# Fitting a minibinder to an AlpA family regulator

How can a small protein grip a surface that mixes opposite charges, polar loops and a few hydrophobic side chains? Polar groups give up water on binding and need suitable partners in return. That is the problem posed by this site on an AlpA family transcriptional regulator from Xanthomonadales.

Target sequence: MLERLEAIYRAIQQVPSLDHAIRLPELLAIVGVSKSTWYARLNVNSPSYDPRAPKPFKLGTSERSPSVWWRSAVMAYVTACADAQVKR

Starting 90-residue minibinder: EDELDRRLRRILEEAGAGEETNDDDLAEANYHLSELIEELKGMPPSDFRDRAIRQIREILASGYSARTKRRVYRLFFRAIRAELRALAAQ

Predicted structure:
Amino acid sequence: MLERLEAIYRAIQQVPSLDHAIRLPELLAIVGVSKSTWYARLNVNSPSYDPRAPKPFKLGTSERSPSVWWRSAVMAYVTACADAQVKR
Amino acid sequence: EDELDRRLRRILEEAGAGEETNDDDLAEANYHLSELIEELKGMPPSDFRDRAIRQIREILASGYSARTKRRVYRLFFRAIRAELRALAAQ
């Protein structure tokens, strides 16, 4: 019984991680930049514009709906930045 | 159009002298206004579209606080949604 439960748990861990939406404070902690730096990367009219930076989406339809990002998109962005630094 | 202009004027008249804004809040507000311009560019040409783009660009070029820019963002967000609903009903 215990060995089968461990096998089931391991199989669940083999399924791709469930994604979830994160808000700005967690994103900034993951990417390691200030809020102003991050929004400068998102803004097409900014000299720091980075088309790789994942755009937020809104959880609701109102003008006050919070901006969120898929955690996986933020992690992929960090990975892309790291890969670019290694390739010279 | 007249109602949008009246509400915009009220927001700008209420903008207080000496309102302080940090760079973080300003960058966020500027991003949201810029995204409204990009959304408007995707709409069919119209007097509403062209005027809204011009007005938002003027706000972006001005030294208004992040609070004022957020209020302008919310106003135009609602106006754009109303216009899209009106277009869809035709």

All structures and binding effects here are predicted by computation; none was measured in a laboratory. Each variant makes swaps in the baseline, the best binder so far.

## 1. Glu28His

Problem: Glu28, on binder helix 2, forms a salt bridge with target Lys35 and a hydrogen bond with target Tyr39. What does histidine do here?

Solution: Predicted affinity decreases sharply, and no reliable complex emerges. Shorter and mostly neutral, histidine probably cannot replace the charge pair.

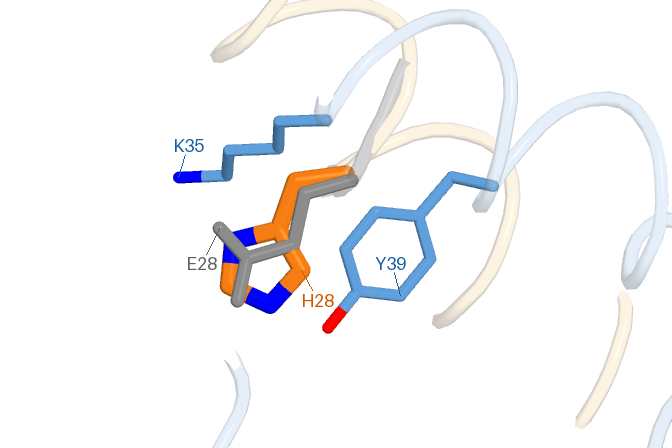
Glu28His beside target Lys35 and Tyr39, with the old side chain gray, the new one orange and target residues blue. Throughout, dashed lines are the polar contacts of just the one model drawn; some don't hold up in repeat predictions, and the text doesn't count them.

## 2. Asp24Leu/Ser34Ala/Glu38Phe

Problem: On helix 2, Asp24 hydrogen-bonds to target Ser36, Ser34 does so to target Asn43 and Asn45, and Glu38 rests against target Val44. How do hydrophobic replacements fare?

Solution: They are expected to hurt badly, leaving the binder's placement uncertain. Lost hydrogen bonds are a plausible cause, though no swap is isolated.

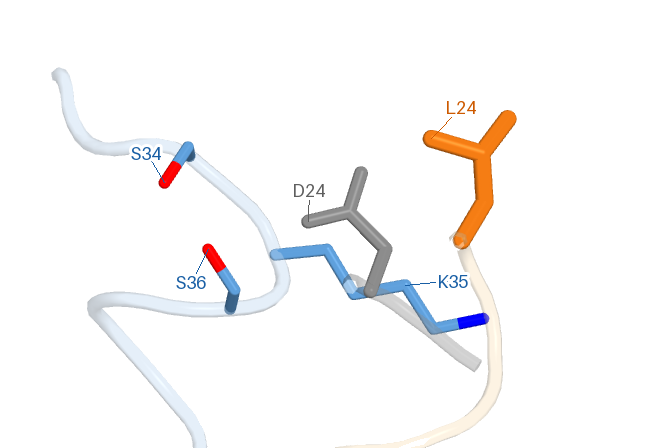
Asp24Leu beside target Ser34, Lys35 and Ser36.

## 3. Ala17Glu/Ile56Leu/Ile59Val/Leu84Lys

Problem: Ala17 in a loop, Ile56 and Ile59 on helix 3, and Leu84 on helix 4 make no lasting target contact. Does swapping them matter?

Solution: Predicted affinity is essentially unchanged, and the baseline stays. The replacements also keep clear of the target, which probably explains why.

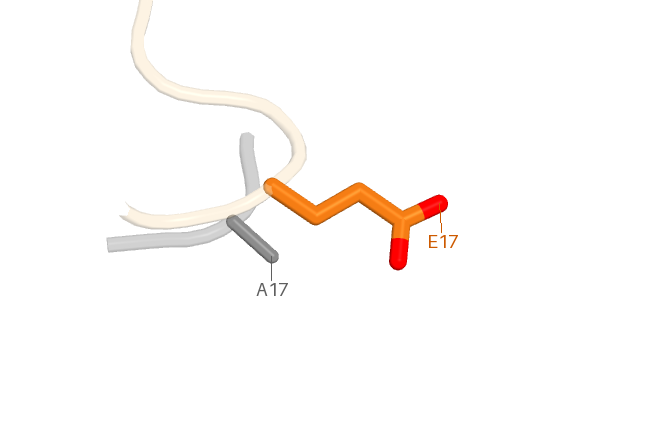
Ala17Glu, with no target residue near enough to draw.

## 4. Asp23Leu/Glu28Gly/Asn30Gly/Glu35Ala

Problem: Along helix 2, Asp23 grazes target Ser36 and Asn30 grazes target Asn43, while Glu28 and Glu35 pair with target Lys35 and Lys55, respectively. What follows from replacing all four?

Solution: The variant is predicted to bind far more weakly, with no dependable bound arrangement. Both salt bridges lose their acids, and two glycines may loosen the helix.

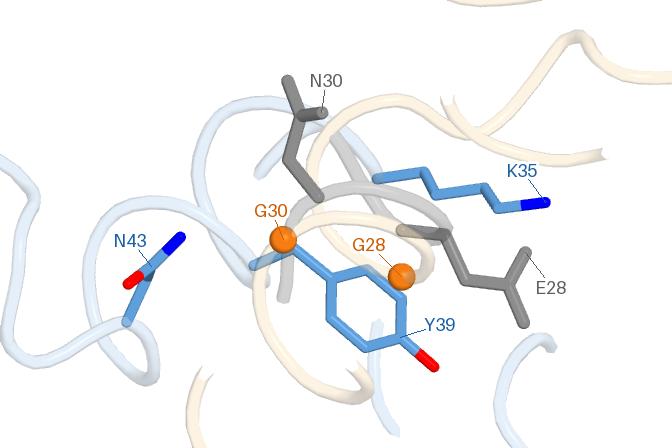
Glu28Gly and Asn30Gly overlaid on the baseline pose, near target Lys35, Tyr39 and Asn43.

## 5. Arg74Glu

Problem: Arg74, on helix 4, lies against target Glu63 and Arg64, close to the latter's positive charge. What does reversing its charge do?

Solution: Predicted affinity holds about level, so arginine stays. Glu74 gains a salt bridge with target Arg64, but sitting beside target Glu63 may offset the benefit.

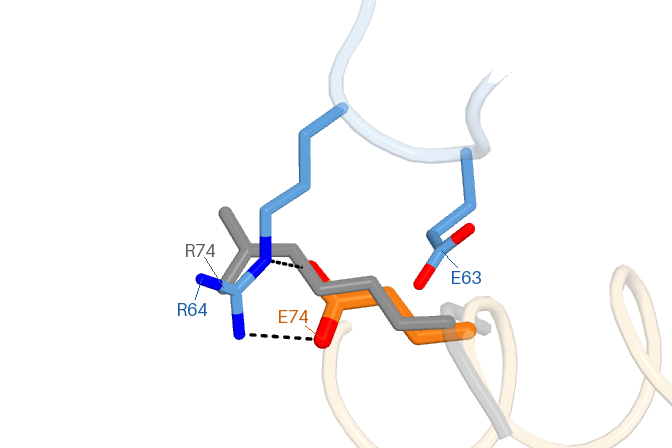
Arg74Glu beside target Glu63 and Arg64.

## 6. Asp23Thr/Asp24Gly/Asp25Gln/Phe77Glu

Problem: On helix 2, Asp23 brushes target Ser36, Asp24 hydrogen-bonds to it, and Asp25 pairs with target Lys35. Phe77, on helix 4, covers target Thr61, Ser62 and Glu63. What is the combined effect?

Solution: Little change in affinity is expected, and the baseline stands. All four replacements only skim the target, and binder Arg74 and Arg78 lose some packing. The contacts do not explain this tolerance.

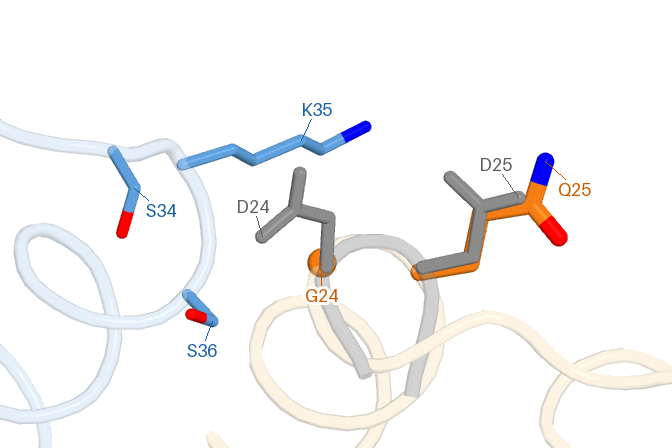
Asp24Gly and Asp25Gln beside target Ser34, Lys35 and Ser36.

## 7. Gly16Asn/Asp23Glu/Leu84Lys

Problem: Asp23, on helix 2, scarcely reaches target Ser36, while loop residue Gly16 and helix 4's Leu84 lack stable target contacts. How does this variant compare?

Solution: It is predicted to bind more tightly and becomes the baseline. Glu23 now packs against target Ser36, while Asn16 and Lys84 stay off the interface. Glutamate's longer reach may be responsible, but the swaps are not separated.

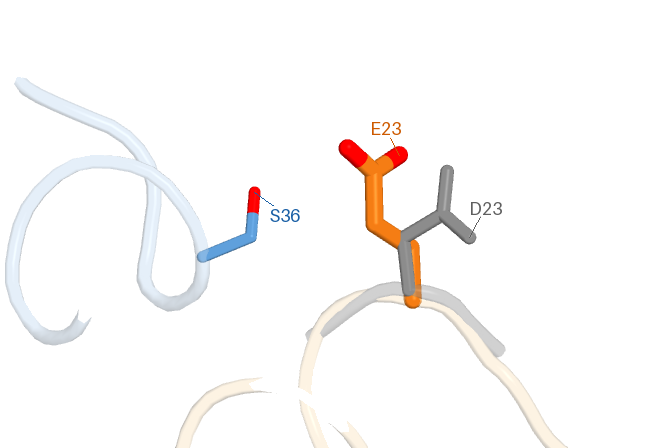
Asp23Glu beside target Ser36.

## 8. Asp24Lys

Problem: Asp24, on helix 2, touches target Lys35 and hydrogen-bonds to the backbone and side chain of target Ser36. How does lysine fare?

Solution: This swap is expected to hurt greatly, and no convincing complex forms. Since glycine is tolerated in variant 6, lost hydrogen bonds seem a less likely cause than added bulk or positive charge beside target Lys35.

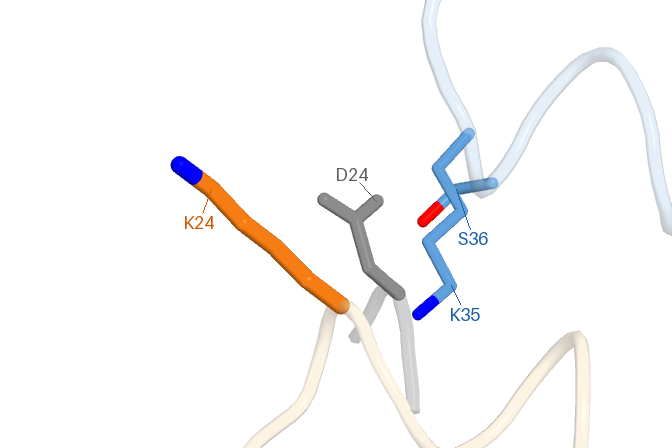
Asp24Lys beside target Lys35 and Ser36.

## 9. Leu60Tyr

Problem: Leu60, on helix 3, makes glancing contact with target Asn45. What changes with tyrosine?

Solution: Predicted affinity increases, and Tyr60 joins the baseline. It hydrogen-bonds to target Asn43, suggesting that a long side chain tipped with a hydroxyl suits this polar loop.

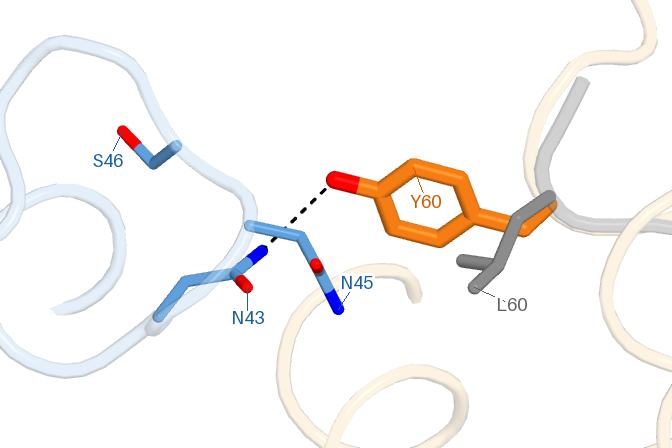
Leu60Tyr beside target Asn43, Asn45 and Ser46.

## 10. Asp24Tyr/Ser34Trp/Glu38Gly/Arg74Trp

Problem: On helix 2, Asp24 meets target Lys35 and Ser36, while Ser34 and Glu38 engage the target's Asn43 to Asn45 loop. Helix 4's Arg74 touches target Glu63 and Arg64. What do three aromatics and a glycine bring?

Solution: Predicted affinity decreases steeply, and the binder cannot be placed reliably. Large rings at positions 24 and 34 may crowd sites where small polar groups fit.

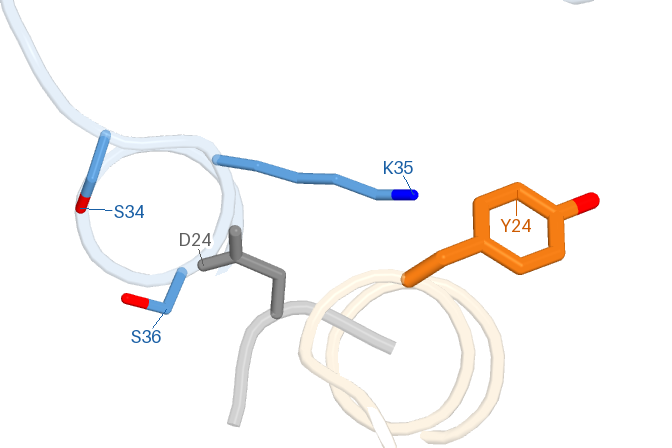
Asp24Tyr overlaid on the baseline pose, near target Ser34, Lys35 and Ser36.

## 11. Asn30His/Glu35Leu/Tyr60Ile

Problem: On helix 2, Asn30 brushes target Asn43, and Glu35 now only grazes target Lys55. Helix 3's Tyr60 hydrogen-bonds to target Asn43. How does the interface respond?

Solution: Much weaker binding is predicted. His30 keeps a faint contact, Leu35 and Ile60 keep none, and binder Arg78 stops packing against target Glu63. Losing the tyrosine's hydrogen bond probably contributes.

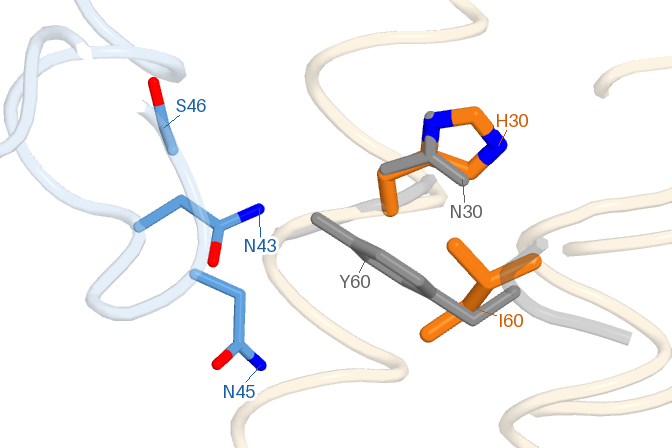
Tyr60Ile and Asn30His beside target Asn43, Asn45 and Ser46.

## 12. Glu23Asn/His32Trp/Glu38Tyr

Problem: Along helix 2, Glu23 rests on target Ser36, His32 skims target Lys58, and Glu38 meets target Val44. What do these swaps do?

Solution: Together they are expected to hurt severely. No trustworthy complex remains to show why, though shorter reach at position 23 or added aromatic bulk could contribute.

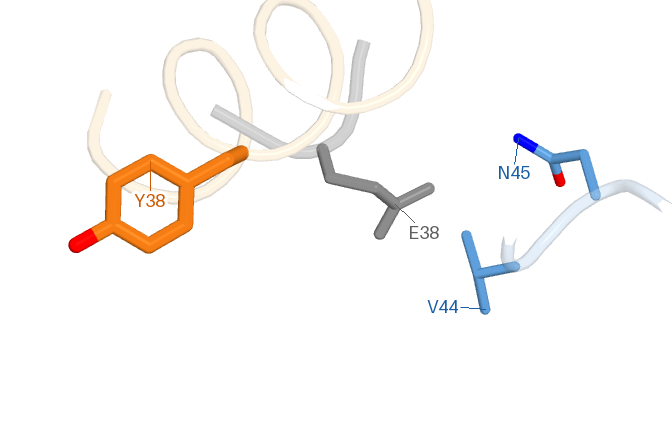
Glu38Tyr overlaid on the baseline pose, near target Val44 and Asn45.

## 13. His32Arg/Glu35Ala/Arg70Met/Phe77Tyr

Problem: Helix 2's His32 and Glu35 lightly touch target Lys58 and Lys55, respectively. On helix 4, Arg70 has no lasting target partner, and Phe77 covers target Thr61 to Glu63. How does this combination fare?

Solution: It is predicted to bind more tightly, and all four swaps enter the baseline. Tyr77 keeps the ring's contacts, reaches target Lys58 and hydrogen-bonds to the backbone of target Thr61. Arg32 hydrogen-bonds to target Ser67, despite the like charge of target Lys58 nearby. Ala35 and Met70 stay off the target, so the new hydrogen bonds are a plausible explanation.

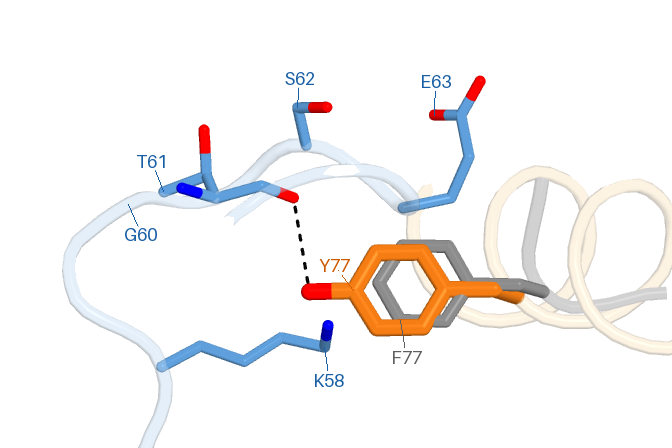
Phe77Tyr beside target Lys58, Gly60, Thr61, Ser62 and Glu63.

## 14. Asn30Gln/Arg32Trp/Tyr77Glu

Problem: On helix 2, Asn30 grazes target Asn43 and Arg32 hydrogen-bonds to target Ser67. Helix 4's Tyr77 lies along the target loop around Thr61. What happens on replacing them?

Solution: Predicted affinity decreases. Gln30 remains peripheral, Trp32 lies against target Pro56 and Lys58, and Glu77 sits beside target Glu63. Repulsion there and the lost hydrogen bonds probably outweigh new bonds from binder Arg81 to target Thr61 and Glu63.

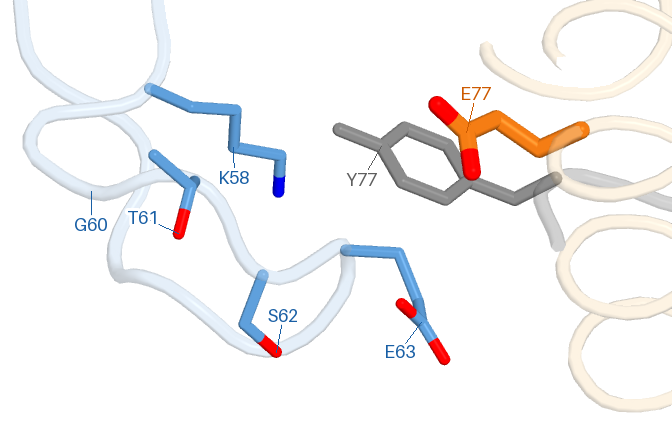
Tyr77Glu beside target Lys58, Gly60, Thr61, Ser62 and Glu63.

## 15. Glu28Gly

Problem: Glu28, on helix 2, still pairs with target Lys35 and leans on target Tyr39. What does glycine do on its own?

Solution: The variant is predicted to bind far more weakly and has no well-defined placement. Glycine offers neither charge nor packing and may destabilize the helix. Together with variant 1, this suggests that the glutamate itself matters.

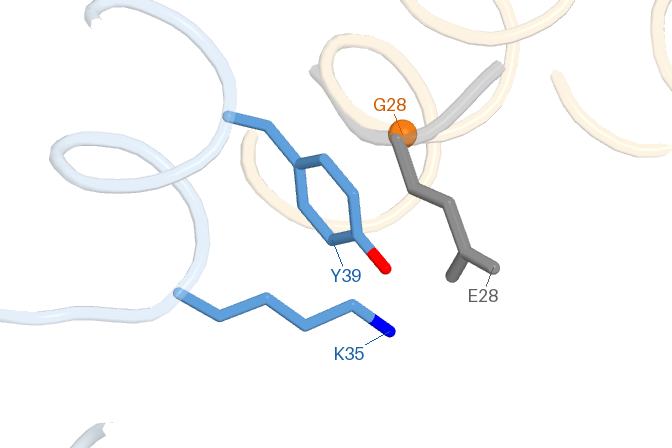
Glu28Gly overlaid on the baseline pose, near target Lys35 and Tyr39.

## 16. Glu28Lys/Tyr31Thr/Arg74Ser

Problem: On helix 2, Glu28 pairs with target Lys35, and Tyr31 nestles among target Tyr39, Leu42, Asn43 and Pro56. Helix 4's Arg74 meets target Glu63 and Arg64. What is the effect of these swaps?

Solution: Predicted affinity decreases greatly, with no credible complex. Lys28 would probably repel target Lys35, and threonine may leave the ring's space unfilled.

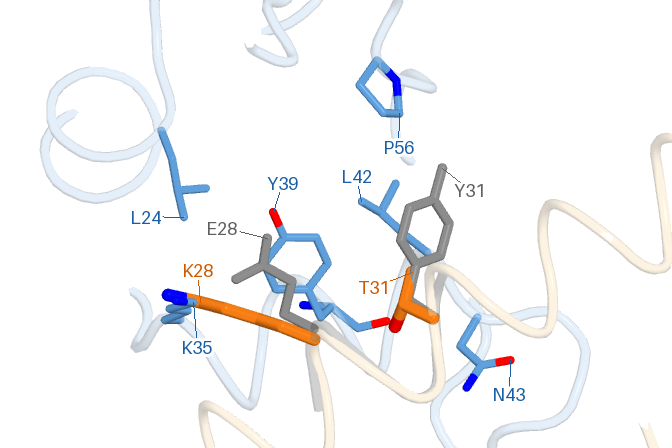
Tyr31Thr and Glu28Lys overlaid on the baseline pose, near target Lys35, Tyr39, Leu42, Asn43 and Pro56.

## 17. Gly18Asp/Glu20Pro/Arg32Leu/Met70Leu

Problem: Arg32, on helix 2, hydrogen-bonds to target Ser67. Loop residues Gly18 and Glu20 and helix 4's Met70 have no persistent target contacts. How does this variant compare?

Solution: The swaps are expected to hurt heavily, leaving the bound arrangement unresolved. Leucine cannot make arginine's hydrogen bond, and removing glycine while adding proline may distort the binder's loop, but the cause is uncertain.

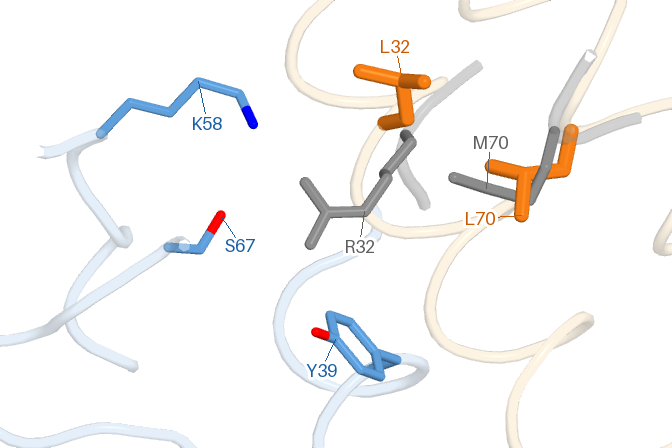
Arg32Leu and Met70Leu overlaid on the baseline pose, near target Tyr39, Lys58 and Ser67.

## 18. Arg78Lys

Problem: Arg78, on helix 4, forms a salt bridge with target Glu63. What does a different positive side chain do?

Solution: Predicted affinity stays about the same, and arginine is kept. Lys78 touches target Glu63 without the salt bridge, suggesting that this bridge adds little.

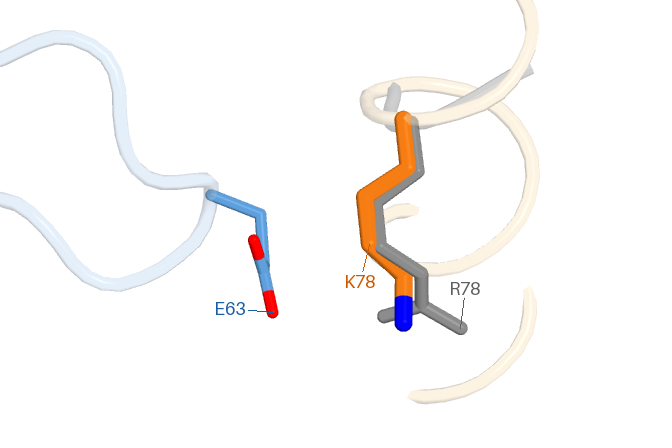
Arg78Lys beside target Glu63.

## What the predictions favor

Variant 13 is the best overall and is predicted to bind far more tightly than the starting design. It carries Gly16Asn/Asp23Glu/His32Arg/Glu35Ala/Leu60Tyr/Arg70Met/Phe77Tyr/Leu84Lys.

Final sequence: EDELDRRLRRILEEANAGEETNEDDLAEANYRLSALIEELKGMPPSDFRDRAIRQIREIYASGYSARTKMRVYRLFYRAIRAEKRALAAQ

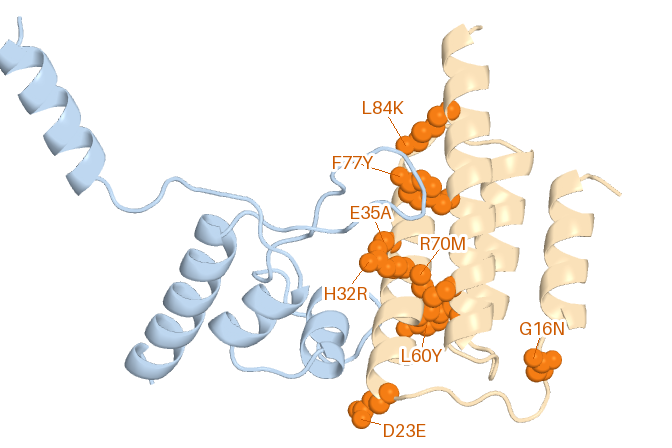
The final complex, with the target pale blue, the binder pale orange and side chains that differ from the start as orange spheres.

The predictions favor an interface centered on binder helix 2, most clearly a glutamate at 28 against target Lys35 and Tyr39. Combined swaps also point, less directly, to an aromatic ring at 31, a small hydrogen-bonding side chain at 34, glutamates at 23 and 38, and arginine at 32.

Around this center, they favor tyrosines that hydrogen-bond to target loops. Binder Tyr60, reaching target Asn43, is expected to help on its own, while the support for Tyr77, reaching target Thr61, comes from a combination. Positions 74 and 78 each tolerate the single swap tried.

They argue against replacing Glu28, placing bulky or positive side chains at 24, or trading several polar contacts on helix 2 for hydrophobic ones.